# Mutational analysis of a minibinder against adenosylcobinamide kinase

Target, adenosylcobinamide kinase from Bacillota: MLRLVTGGSGSGKSAFAESLTAASEIRERYYIATMIPWDEECRARIRRHRAMRAGKGFATLEQPLDLDQIQLPAGCAVLLECLSNLTANEYFREDRREPDPVCWGRATEERILAGICRLAECAAEVTVVTDDVFSGGLSYGGETEEYMKVLGNVNRRLAELAGEVTEVVFGIPVCLKKESAERLKKENAERAVSRGEGEQRCAGSEA

Starting minibinder, 72 residues: SRRRERLEAMLERIERQLREIERLAEERFPDAFEEGGEITAEEYRELTVLAREYRRLKRQFRMVDELYREAG

Predicted starting complex, target first:
């Protein structure tokens, strides 16, 4: 099961996503942390949260880049937090070899989606926390603008693949998409056979 | 251009409305924004109404923003 949880800063999306994973019958739980700390206060906060999550049965893996390199036990539950940090880390990585921002952005989208799809094939449950791409009007940076397009595209493509999509607003979870396990399996099988990419289900399921 | 200026003014207006709803939610329901905070069933219903309006305005913002970017 792939679940997507979206919301703005301070929306309560992280607490909601943790509650979904903690309510699971699956006891083998992994928290994939994508944040790169920038100062000692940030590092101290990360240490406190790691200890708190351990008390809730999460094993923490720090993976700011290269999500596809993670090896996890089959049938586990995964909480990935967060997609926006991962996307920024991947787009602005120092070993970038593609000079064209648009081509690099598309390559970045593919790498991230492949990593998440690989997790979803091995884990029984994957919950991904992401930020809502909400521009306050004009973007001022060429690469910053391209990064935001990449995050928006990844969010949209994941929402098409996910069996559940929830937006959290003011601490209120709002269900945008919920599919039966049987229907999701049928749709995934049909997509795999056809190799078709213009997935129409998300276009018709907007709340 | 004149069209682009109108679209920008619409974006600014919608953004102000979004911020006003954020402020109202934080002011009237501070416990909903605190870790471990508790809210009543009535407060939950009121927040749900605000969340729906907030989501409606975000949708409107996205539509206008798309037109604005196409006009640029």
């Amino acid at each position: 099961m792939l679940r997507l949880v979206t919301g703005g800063s301070g929306s309560g999306k992280s607490a909601f996503a943790e509650s979904l994973t903690a309510a699971s019958e699956i006891r083998e739980r992994y928290y994939i942390a994508t944040m790169i700390p920038w100062d000692e206060e940030c590092r101290a906060r990360i240490r406190r949260h790691r200890a708190m999550r351990a008390g809730k049965g999460f094993a923490t893996l720090e993976q700011p880049l290269d999500l596809d390199q993670i090896q996890l036990p089959a049938g586990c539950a995964v909480l990935l937090e967060c997609l926006s940090n991962l996307t920024a880390n991947e787009y602005f990585r120092e070993d970038r070899r593609e000079p064209d921002p648009v081509c690099w952005g598309r390559a970045t989208e593919e790498r991230i989606l492949a990593g998440i799809c690989r997790l979803a094939e091995c884990a029984a449950e994957v919950t991904v926390v992401t930020d809502d791409v909400f521009s306050g009007g004009l973007s001022y940076g060429g690469e910053t603008e391209e990064y935001m397009k990449v995050l928006g595209n990844v969010n949209r493509r994941l929402a098409e693949l996910a069996g559940e999509v929830t937006e959290v607003v003011f601490g209120i979870p709002v269900c945008l998409k919920k599919e039966s396990a049987e229907r999701l399996k049928k749709e995934n099988a049909e997509r795999a056979v056809s190799r078709g990419e213009g997935e129409q289900r998300c276009a018709g399921s907007e709340a | 251009s004149r069209r682009r200026e109108r679209l920008e003014a619409m974006l600014e207006r919608i953004e102000r409305q979004l911020r006003e709803i954020e402020r109202l939610a934080e002011e009237r329901f501070p416990d909903a924004f605190e870790e471990g905070g508790e809210i009543t069933a009535e407060e939950y219903r009121e927040l749900t109404v605000l969340a729906r309006e907030y989501r409606r305005l975000k949708r409107q913002f996205r539509m206008v923003d798309e037109l604005y970017r196409e006009a640029g």

The binder laid two helices across a site formed by target loop Asp132–Gly137 and a strand–loop–strand segment bearing acidic Glu167 and hydrophobic Val169, Phe170, Ile172 and Val174. All structures and binding effects were computed and await experimental testing. Each variant was made from the working design, the best obtained up to that point.

## F61R

Binder Phe61, in helix 2, rested against target Phe134 and Gly136. The F61R form was predicted to perform worse than the working design. It could not be placed reliably on the target, possibly because a flexible, charged side chain substituted poorly for aromatic packing.

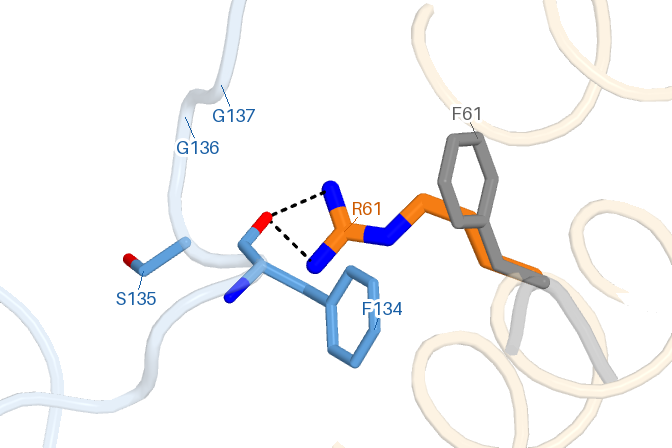
F61R near target Phe134 and Gly136, with the old side chain gray, the new one orange and target residues blue. Each close-up shows one of several predicted models, with close polar atoms joined by dashes; the text follows the consensus of the predictions, so the two can differ.

## T48I and F61T

In binder helix 2, Thr48 grazed target Ile172, while Phe61 met target Phe134 and Gly136. For modelled binding, the pair was detrimental. No dependable pose emerged. Threonine may have been too small to replace the ring, although the mutations were not separated.

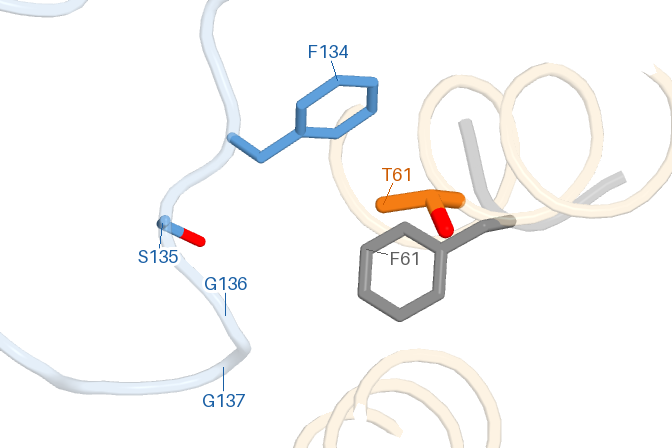
F61T beside target Phe134 and Gly136.

## I21W and A51L

Binder Ile21, in helix 1, contacted target Phe170, and Ala51, in helix 2, contacted target Val169. Prediction placed this variant below the working design. Its position on the target was uncertain; one or both larger side chains may have crowded the hydrophobic patch.

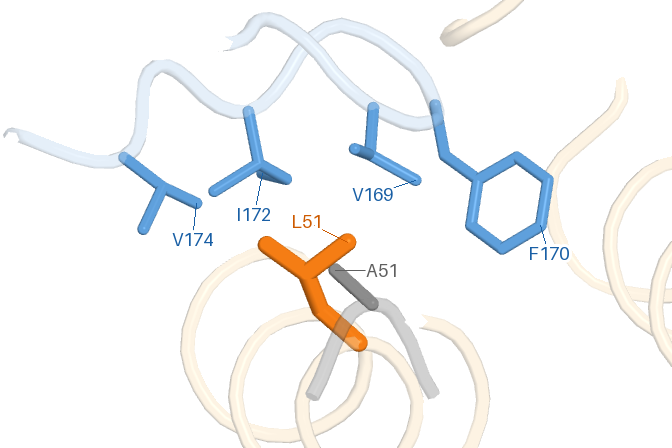
A51L, laid onto the earlier design's pose, with target Val169, Phe170, Ile172 and Val174.

## Y44R and D65Q

In binder helix 2, Tyr44 lay against target Ile172 and Asp65 brushed target Gly137. With both mutations, predicted association was favored over the working design, and the pair was retained. Arg44 only skimmed Ile172, Gln65 had no persistent partner, and binder Arg62 lost its salt bridge to target Asp132. These contacts did not explain the gain.

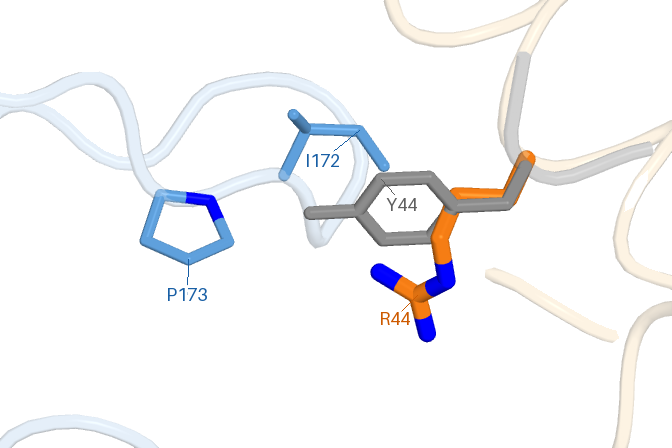
Y44R near target Ile172 and Pro173.

## E8R

Binder Glu8, in helix 1, made no lasting target contact. The E8R variant's computed binding roughly paralleled that of the working design, which was kept. Arg8 lightly touched target Leu138 and Ser139, and binder Arg69 met target Lys149, contacts perhaps too peripheral to matter.

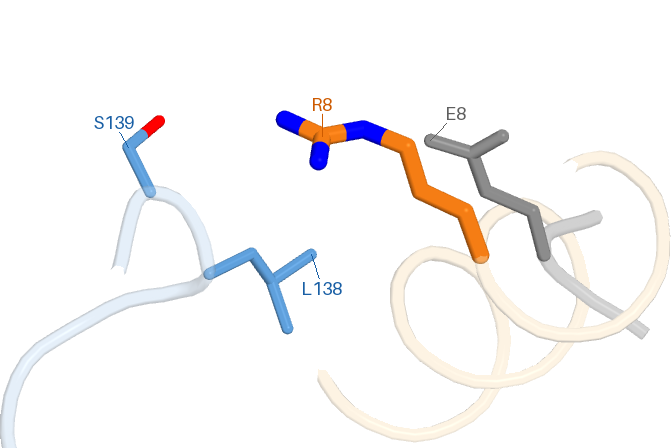
E8R beside target Leu138 and Ser139.

## E15L and K58S

Binder Glu15, in helix 1, grazed target Gly136 and Gly137, while Lys58, in helix 2, formed salt bridges with target Asp132 and Glu167. The pair was a predicted setback. Leu15 brushed target Phe134 and Gly137, and Ser58 lay against Phe134. Removing a positive charge between two acids was a plausible cause, though K58S was not tested alone.

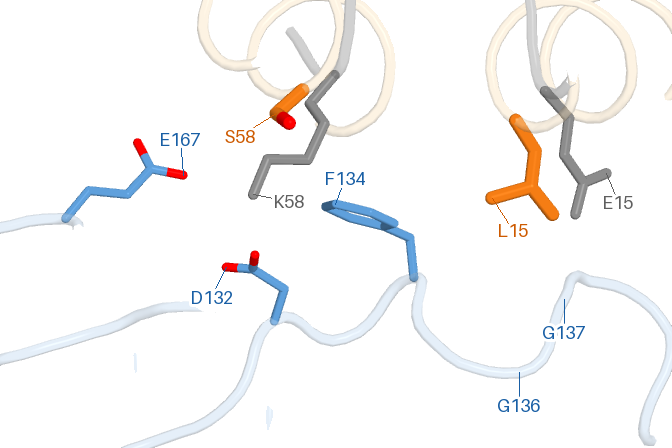
K58S and E15L with target Asp132, Phe134, Gly137 and Glu167.

## A32S

Ala32, in the binder's loop, made glancing contact with target Phe170 and Gly171. The A32S form was predicted to perform about on a par with the working design and was not adopted. Ser32 hydrogen-bonded to the Phe170 backbone, and binder Arg62 regained its bridge to target Asp132. However, binder Glu35 approached target Glu18, and their repulsion may have offset these gains.

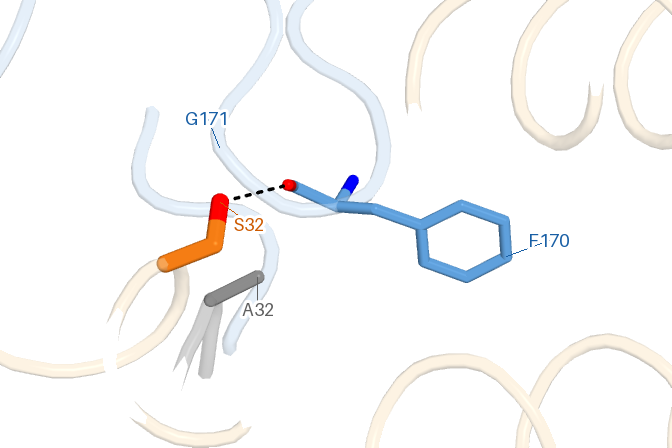
A32S beside target Phe170 and Gly171.

## A51V

Binder Ala51 sat against target Val169. For computed binding, A51V was beneficial, and it was carried forward. Val51 reached target Phe170 and Ile172 as well as Val169, and binder Arg62 again paired with target Asp132. The compact, branched side chain probably filled hydrophobic space that alanine had left empty.

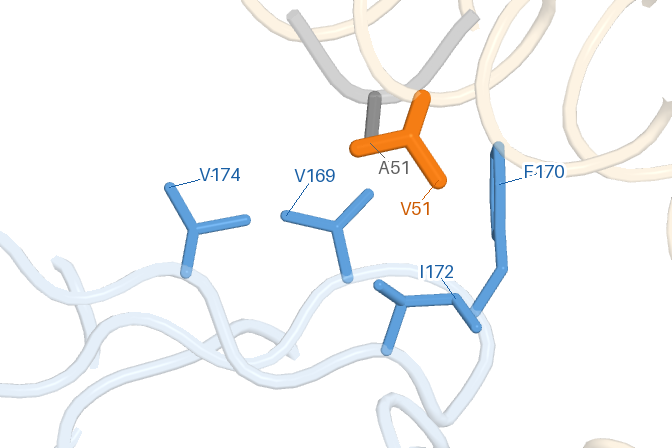
A51V among target Val169, Phe170, Ile172 and Val174.

## E22V and F61M

Binder Glu22, in helix 1, leaned on target Phe170, and Phe61 on target Phe134. The calculations placed this variant far below the working design, with no reliable bound arrangement. As with the earlier Phe61 replacements, loss of the ring was a likely contributor, but E22V could have shared responsibility.

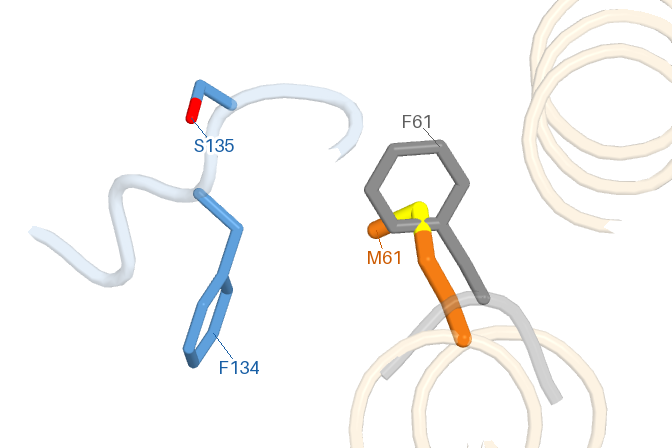
F61M near target Phe134 and Ser135.

## L11W and E15S

In binder helix 1, Leu11 contacted target Leu138, whereas Glu15 had no consistent partner. With both mutations, modelled association was about level with the working design, and neither was kept. Trp11 spread across target Gly136, Gly137 and Leu138, while Ser15 remained unengaged. Broader coverage of this loop apparently added little.

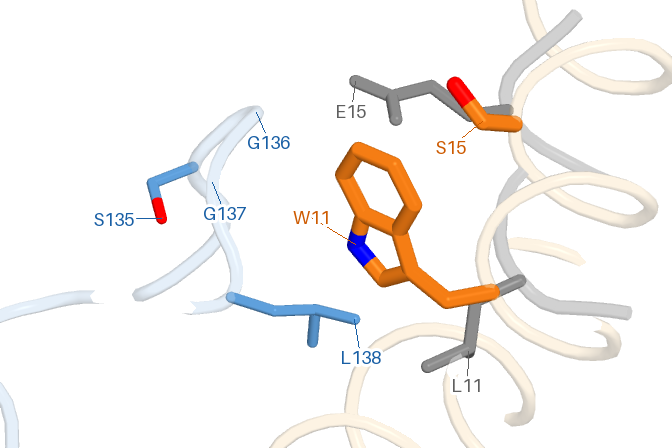
L11W and E15S along target Ser135 to Leu138.

## R69F

Binder Arg69, near the end of helix 2, had no stable target contact at this stage. In predicted binding, the R69F variant outperformed the working design and replaced it. Phe69 nestled against target Tyr140, Glu145 and Lys149. Binder Arg4 also gained a salt bridge to target Glu145, and binder Lys58 packed against target Asp132. The ring probably anchored the helix end on tyrosine and the hydrocarbon portions of the charged side chains.

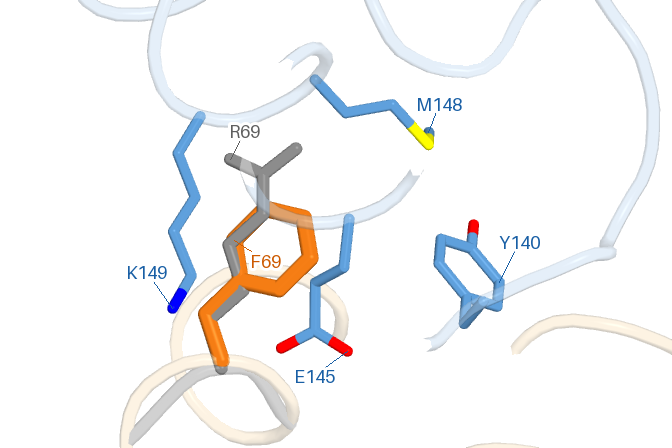
R69F, with the old binder laid onto the new pose, near target Tyr140, Glu145, Met148 and Lys149.

## R44K

Binder Arg44 only skimmed target Ile172. R44K was likely a wash, according to the prediction, and arginine stayed. Lys44 made no sustained contact, consistent with a charge-conserving exchange at the interface rim.

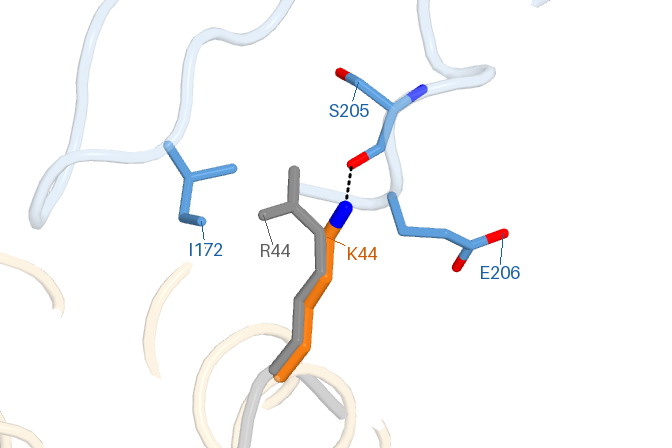
R44K with target Ile172, Ser205 and Glu206.

## L11W and I21F

Binder Leu11 now contacted target Leu138 and Tyr140, and Ile21 still met target Phe170. This form was predicted to perform far worse than the working design. Trp11 contacted target Leu138 and Met148, and Phe21 remained on Phe170. Binder Leu18 and Phe61 both lost target Phe134, which binder Gln65 met instead, and binder Lys58 shifted its packing from target Asp132 to Val133. Added bulk may have displaced the helices. The earlier neutral variant containing L11W cast suspicion on I21F, but its background differed.

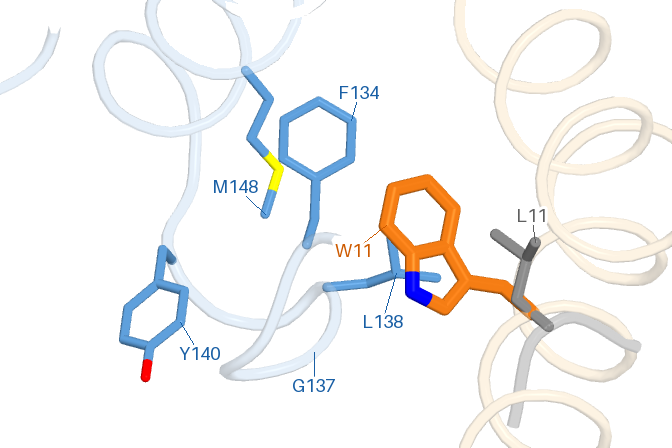
L11W near target Phe134, Leu138, Tyr140 and Met148.

## E15R

Binder Glu15 lay against target Leu138 in the working design. For modelled binding, E15R was essentially neutral, and it was set aside. Arg15 contacted target Phe134 and hydrogen-bonded to the backbone of target Gly136. The cost of desolvating and ordering a long side chain may have cancelled the benefit.

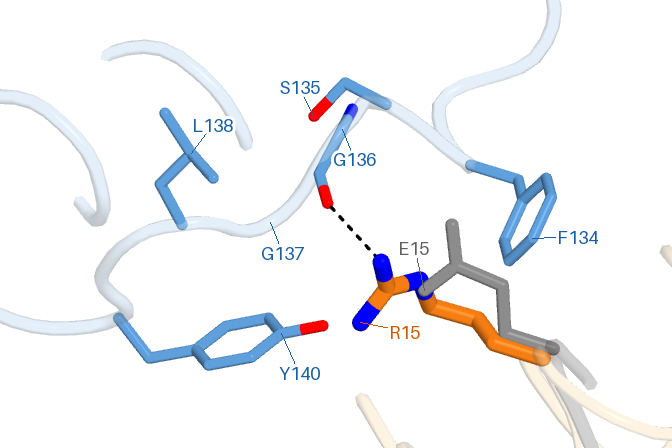
E15R beside target Phe134, Gly136 and Leu138.

## I21L and E22K

Binder Ile21 and Glu22 both rested on target Phe170. Prediction placed the double mutant above the working design, and both mutations were retained. Leu21 and Lys22 preserved that packing, and Lys22 added a hydrogen bond to the backbone of target Ser9. Binder Glu15 also bonded to the target Gly136 backbone, and binder Glu35 met target Ala15. Leucine's shape, lysine's reach as a hydrogen-bond donor, or both may have helped.

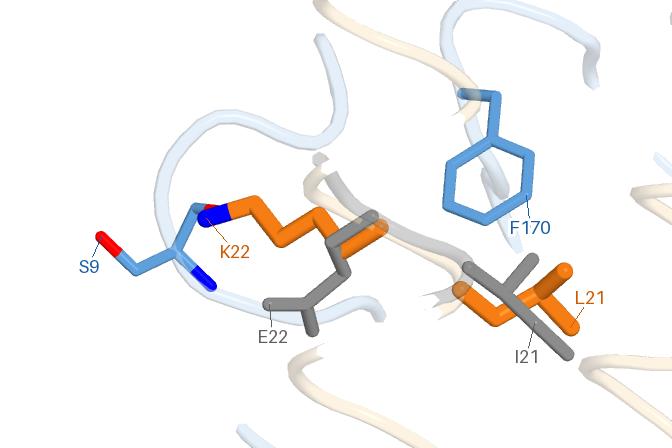
E22K and I21L with target Ser9 and Phe170.

## A32H

Binder Ala32 lightly touched target Phe170 and Gly171. For the binder carrying A32H, computed association was disfavored relative to the working design. His32 hydrogen-bonded to the Phe170 backbone, as serine had. Binder Lys22 traded its bond to target Ser9 for contact with Gly10, and binder Glu35 left target Ala15 and the like-charged Glu18. Binder Glu8 bonded to the target Tyr140 backbone, and binder Arg62 bridged to target Asp132. The larger residue may have shifted the loop, but these mixed changes offered no clear explanation.

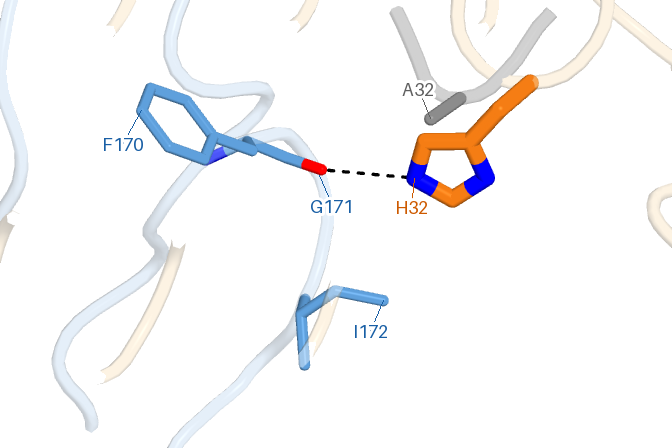
A32H beside target Phe170, Gly171 and Ile172.

## Final design and interface preferences

The best design combined I21L, E22K, Y44R, A51V, D65Q and R69F. It was predicted to bind far better than the starting design, with a confidently modelled interface.

Final sequence: SRRRERLEAMLERIERQLRELKRLAEERFPDAFEEGGEITAEERRELTVLVREYRRLKRQFRMVQELYFEAG

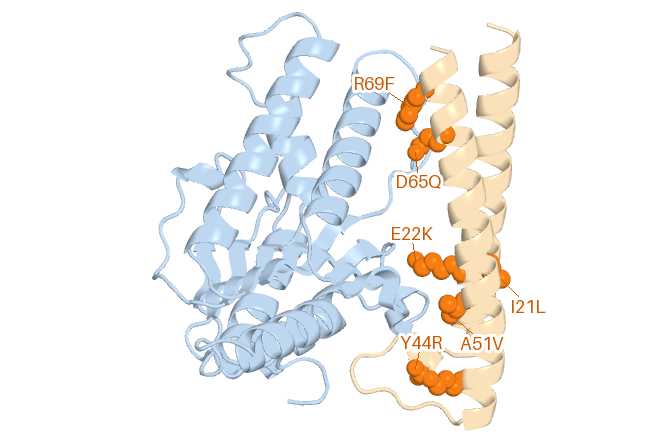
The final complex, with the target pale blue, the binder pale orange and side chains that differ from the start as orange spheres.

The predictions favored closely fitted hydrophobic packing around target Val169, Phe170 and Ile172, supplied by binder Leu21, Ala25, Phe33, Leu47, Leu50, Val51 and Tyr54. They also favored keeping binder Leu18 and aromatic Phe61 against target Phe134, and placing another ring at binder position 69 beside target Tyr140. Of the retained mutations, only A51V and R69F were individually supported.

Around this core, the favored design offered positive side chains to target acids: Lys58 to Asp132 and Glu167, Arg55 to Glu167, and Arg4 to Glu145. Binder Lys22 reached the target backbone at Ser9. Extra contacts from binder positions 8, 11, 15 and 32 brought no predicted gain in the variants that mutated them. The predictions argued against replacing Phe61 or placing histidine at 32 and, on the evidence of paired mutations only, against aromatic bulk at 21, leucine at 51 and loss of the charge at 58.